Interviewer: A tyrosine on one helix of the target, small ribosomal subunit protein uS8 from Pyrobaculum neutrophilum, sits amid the antibody's heavy-chain loops. Here are the sequences, each chain numbered sequentially.

Target: MVMLDLLSNALIQIKNAEAMGKRQVAIWPVNKLIYYTLRVLQRHGYVGEVEYIDDGRGGKYVVQLLGKINDIGPIKPRYPVKYREIVQWEQKFLPARQIGILVISTNQGVMSHVEAKEKKIGGVLLAYVY

Starting antibody Fv: VH: QVQLQQSGAEVKKPGSSVKVSCKASGGSFSDSDTSWVRQAPGQGLEWMGGILILYNQANYAQKFQGRVTITADESTSTAYMELSSLRSEDTAVYYCAQTEPYRFYLAYWGKGTLVTVSS VL: SYVLTQPPSASGTPGQRVAISCSGSNSDGIRYSIHWYQQLPGAAPKLLIYSYNRRPSGVPDRFSGSNSGTSASLAISRLQSEDEADYYCAALDYRTLAWVFGGGTKVTVL

How do they meet?

Designer: That tyrosine is Y35. VH covers it and its helical neighbours Y36 and R39, while VL reaches the target's Q42 and a strand bearing E49 and E51. All structures and binding effects here are model predictions, not laboratory measurements.

Interviewer: The first trial combines VH D33→E in CDR-H1 and VH L52→I in CDR-H2. What happens?

Designer: The modelled interface improves, and both swaps enter the working design. The longer glutamate keeps the hydrogen bond to target Y35 and the salt bridge with R39. Isoleucine rests against target Y36, which leucine only grazed. Either swap could be responsible.

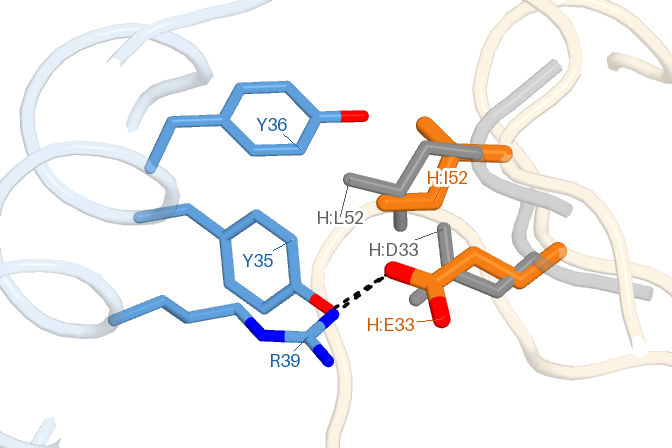
VH D33→E and L52→I beside target Y35, Y36 and R39, with old side chains gray, new ones orange and target residues blue. Dashes in these pictures mark polar contacts in a single prediction; the text goes by what most predictions agree on, which may be fewer bonds.

Interviewer: What about VH Y102→E in CDR-H3 with VL R54→Q in CDR-L2?

Designer: Computed binding goes down. Glutamate keeps the backbone hydrogen bond to target Y61 and the packing on K32 and Y35, but loses Y36. Glutamine only brushes target I53, where arginine packed. Lost packing may outweigh a new salt bridge between VH D31 and target K32.

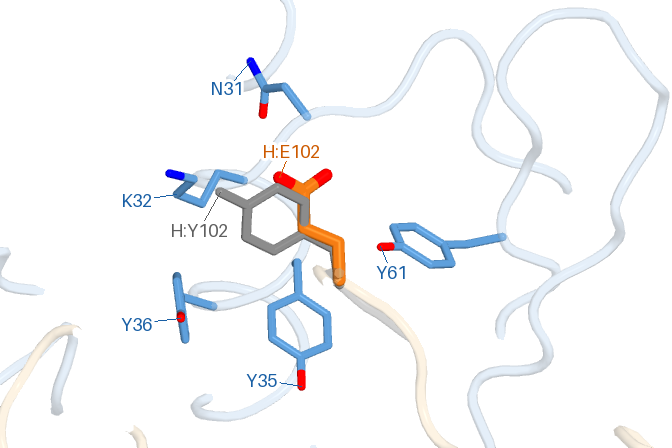
VH Y102→E with target K32, Y35, Y36 and Y61.

Interviewer: And VL R31→K in CDR-L1 with VL S51→N in CDR-L2?

Designer: That is a poorer predicted binder. Asparagine gains packing on target E51 and a hydrogen bond to the backbone of target Y52. Lysine, though still positive, loses arginine's salt bridge with target E49, which is plausibly the greater cost.

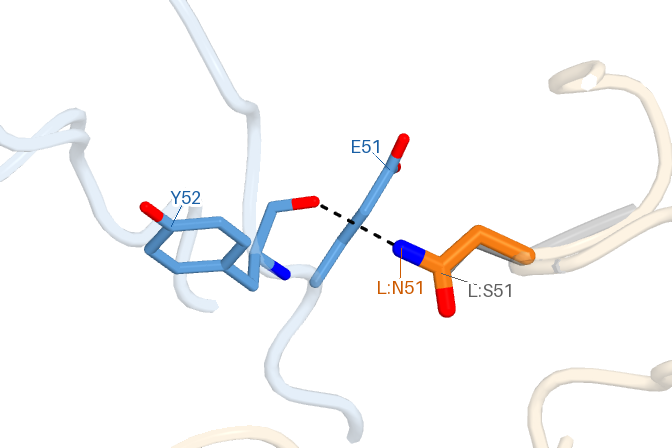
VL S51→N with target E51 and Y52.

Interviewer: How do VH L54→A and VH Y102→W fare?

Designer: The modelled interface deteriorates. Alanine, in CDR-H2, gives up leucine's contact with target K32. The bulkier tryptophan reaches target N31 but leaves Y36, as does VH I52. Uncovering that ring may matter, though neither swap is isolated.

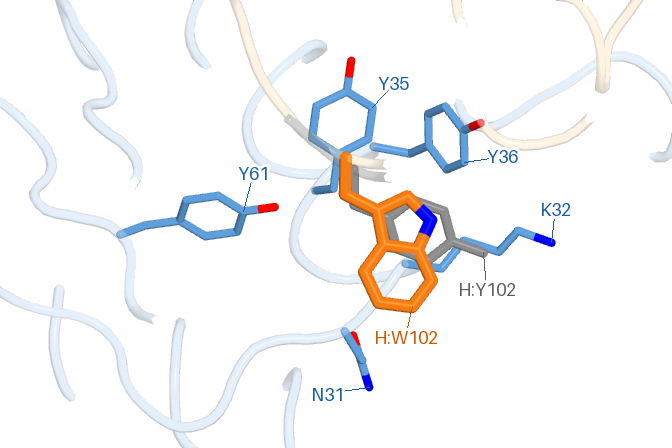
VH Y102→W with target N31, K32, Y35, Y36 and Y61.

Interviewer: What does VL S33→G do in CDR-L1?

Designer: Computed binding goes up, and glycine joins the working design. Serine's hydrogen bond to target E49 disappears, but VL R31 gains a backbone-to-backbone hydrogen bond with E49 and a backbone hydrogen bond with target Q64. VH R103 also gains one with target Y35. Glycine's flexibility may let the loop settle against the strand.

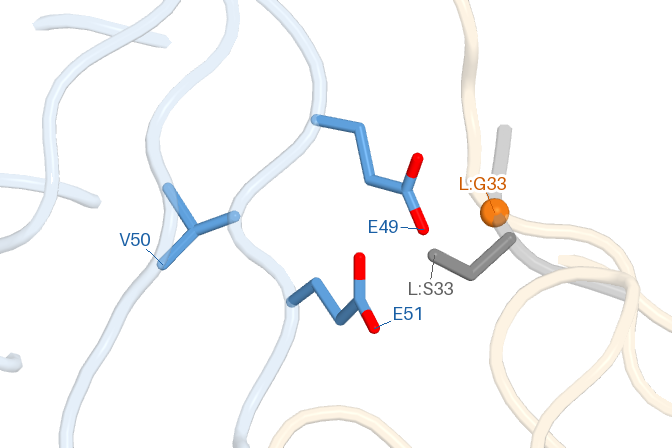
VL S33→G with target E49, V50 and E51.

Interviewer: Suppose VL R31→H comes with VL Y94→L in CDR-L3.

Designer: The modelled interface deteriorates sharply. Histidine keeps the backbone pairing with target E49 but loses the salt bridge and the contacts with Q64. Leucine packs against target Q42 but cannot hydrogen-bond to it as tyrosine did. Both polar losses could contribute.

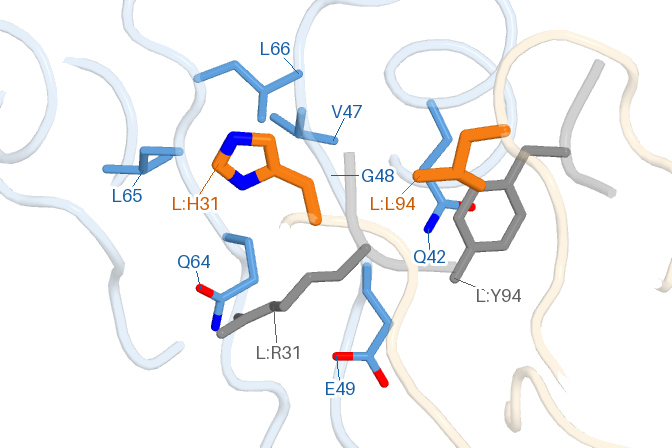
VL R31→H and Y94→L with target Q42, G48, E49, Q64 and L66.

Interviewer: What comes of VH Y105→V in CDR-H3 and VL R95→D in CDR-L3?

Designer: A far poorer predicted binder, with no reliable placement on the target. The original tyrosine only skimmed target Y52, and the arginine target R43, so the contacts don't explain a drop this large.

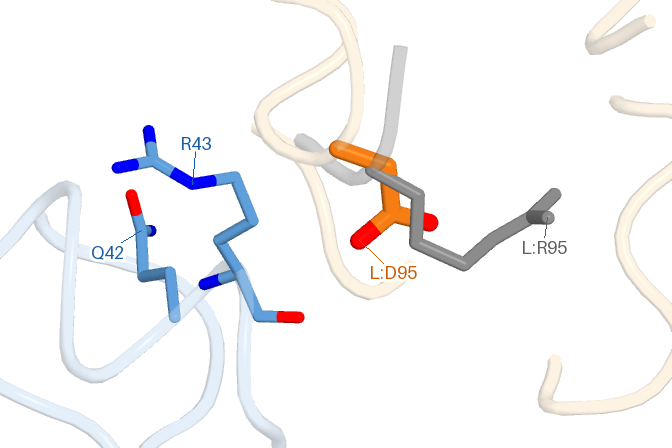
VL R95→D with target Q42 and R43.

Interviewer: And VL R31→V with VL Y94→S?

Designer: Computed binding goes down steeply, and the binding pose is uncertain. Valine has no charge for target E49, and serine is probably too short to replace tyrosine against target Q42.

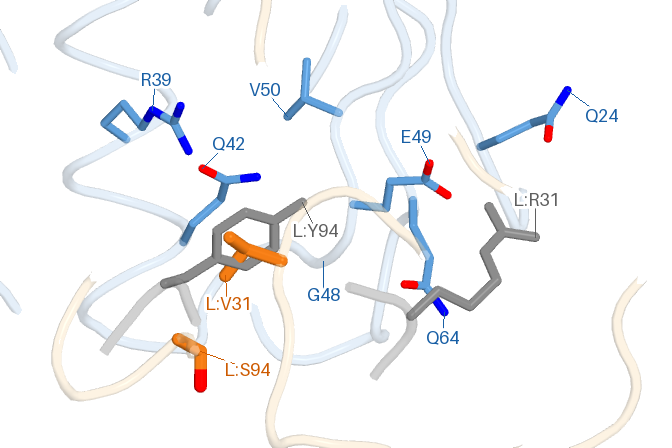
VL R31→V and Y94→S, laid onto the earlier design's pose, with target Q42, E49 and Q64.

Interviewer: What about VL Y94→M alone?

Designer: This is a much poorer predicted binder. Methionine makes only glancing contact with target R39, Q42 and R43, and the hydrogen bond to Q42 goes. VL R31 also loses its salt bridge with target E49, suggesting that the tyrosine helps position the neighbouring loop.

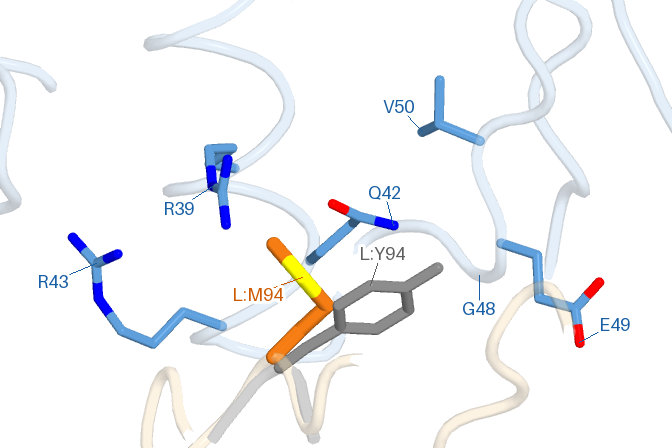
VL Y94→M with target R39, Q42, R43 and E49.

Interviewer: How about VL S51→A with VL Y94→F?

Designer: The modelled interface deteriorates severely. Alanine loosens contact with target E51. Phenylalanine packs against target Q42 and R43 but has no hydroxyl to offer, and VL R31 shifts from target E49 toward Q42. A ring alone may be insufficient, although the alanine could share the blame.

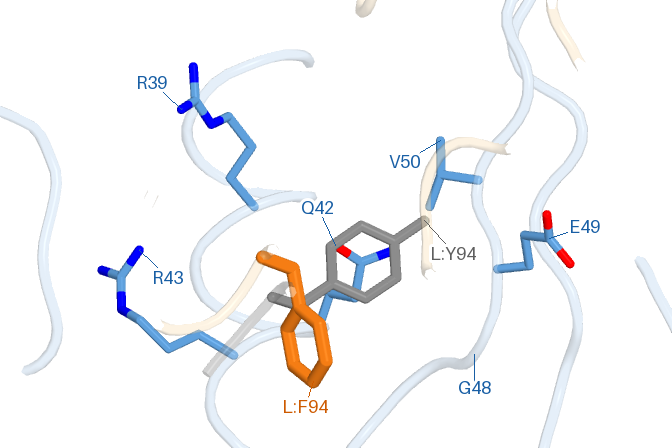
VL Y94→F with target R39, Q42, R43 and E49.

Interviewer: And VL R31→Y by itself?

Designer: Computed binding goes down a long way, leaving no trustworthy pose. Tyrosine cannot form arginine's salt bridge with target E49. Given the lysine, histidine and valine trials, I infer that arginine's reach and forked, charged tip both matter.

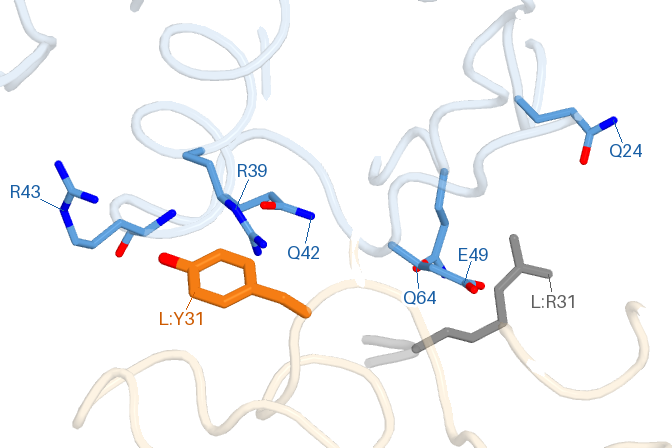
VL R31→Y, laid onto the earlier design's pose, with target Q42, E49 and Q64.

Interviewer: What if VL Y32→L in CDR-L1 accompanies VL Y94→L?

Designer: The result is a poorer predicted binder. VL L32 packs against target V50, whereas its predecessor just brushed E49. VL L94 again touches target Q42 without a hydrogen bond, and the added hydrophobic contact apparently cannot compensate.

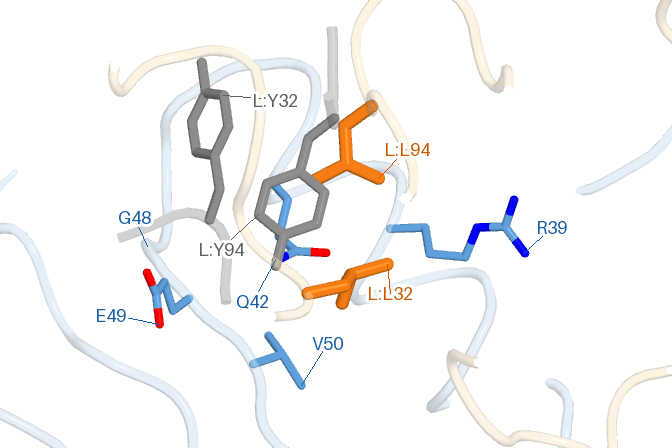
VL Y32→L and Y94→L with target Q42, E49 and V50.

Interviewer: What happens with VH Y55→D in CDR-H2 and VL Y94→K?

Designer: The modelled interface deteriorates greatly, and the antibody cannot be placed reliably. The swaps remove one ring that lay across target Y36, Q108 and G109, and another at Q42. Charged side chains are probably poor substitutes on those surfaces, but their effects can't be separated.

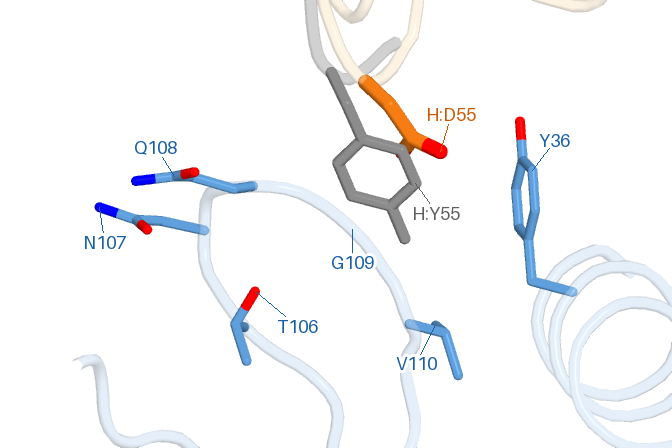
VH Y55→D, laid onto the earlier design's pose, with target Y36, Q108, G109 and V110.

Interviewer: And VL T96→N with VL L97→D, both in CDR-L3?

Designer: Computed binding goes up, and the working design takes both. Leucine only grazed target R43, whereas aspartate forms salt bridges with R39 and R43. VL 96 makes no stable contact before or after, so charge pairing is the likely explanation, though it isn't isolated. VL R31 gives up its hydrogen bond with target Q64.

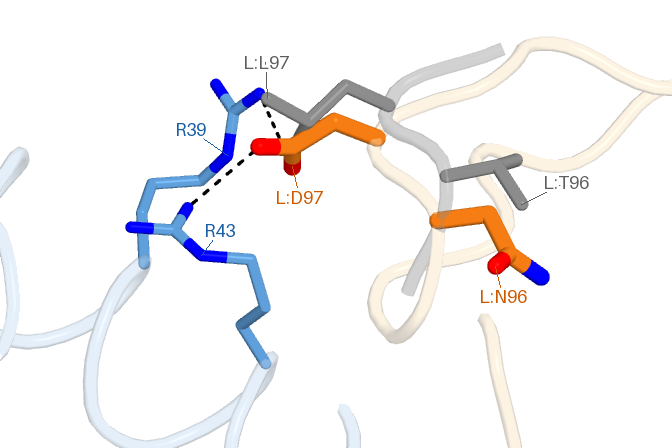
VL T96→N and L97→D with target R39 and R43.

Interviewer: Which design comes out best overall?

Designer: The one carrying VH D33→E and L52→I with VL S33→G, T96→N and L97→D. It is a far better predicted binder than the start, with a confidently modelled interface.

Its sequence: VH: QVQLQQSGAEVKKPGSSVKVSCKASGGSFSDSETSWVRQAPGQGLEWMGGIIILYNQANYAQKFQGRVTITADESTSTAYMELSSLRSEDTAVYYCAQTEPYRFYLAYWGKGTLVTVSS VL: SYVLTQPPSASGTPGQRVAISCSGSNSDGIRYGIHWYQQLPGAAPKLLIYSYNRRPSGVPDRFSGSNSGTSASLAISRLQSEDEADYYCAALDYRNDAWVFGGGTKVTVL

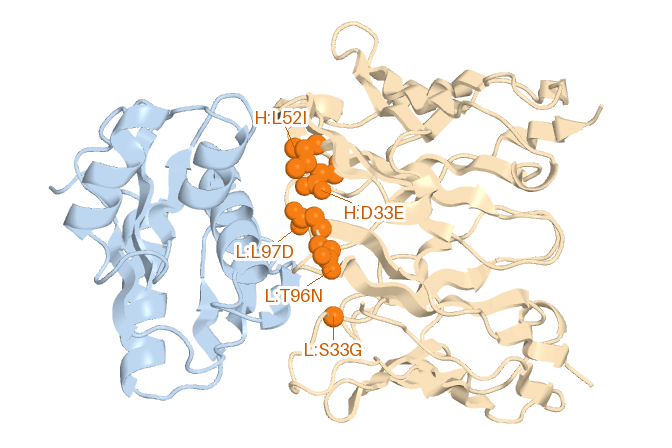
The whole final complex, target pale blue and binder pale orange, with side chains that differ from the start as orange spheres.

Interviewer: So what does this target want?

Designer: The predictions favor aromatic and hydrophobic cover around its Y35 and Y36, from VH I52, L54, Y55, Y102 and F104, with VH R103 hydrogen-bonding to target Y35 and Y52. They favor matched charges too: acids at VH 33 and VL 97 for the target's R39 and R43, and arginines at VL 31 and 54 for its E49 and E51. Glycine suits VL 33.

Tyrosine is preferred at VL 94, against target Q42. Its hydrogen bond is absent from the final model, so that bond is probably only part of the reason. The predictions most clearly discourage replacing VL R31 or Y94. On the weaker evidence of paired swaps, they also warn against uncovering target Y36 or disturbing VH Y105 and VL R95, however slight their contacts look.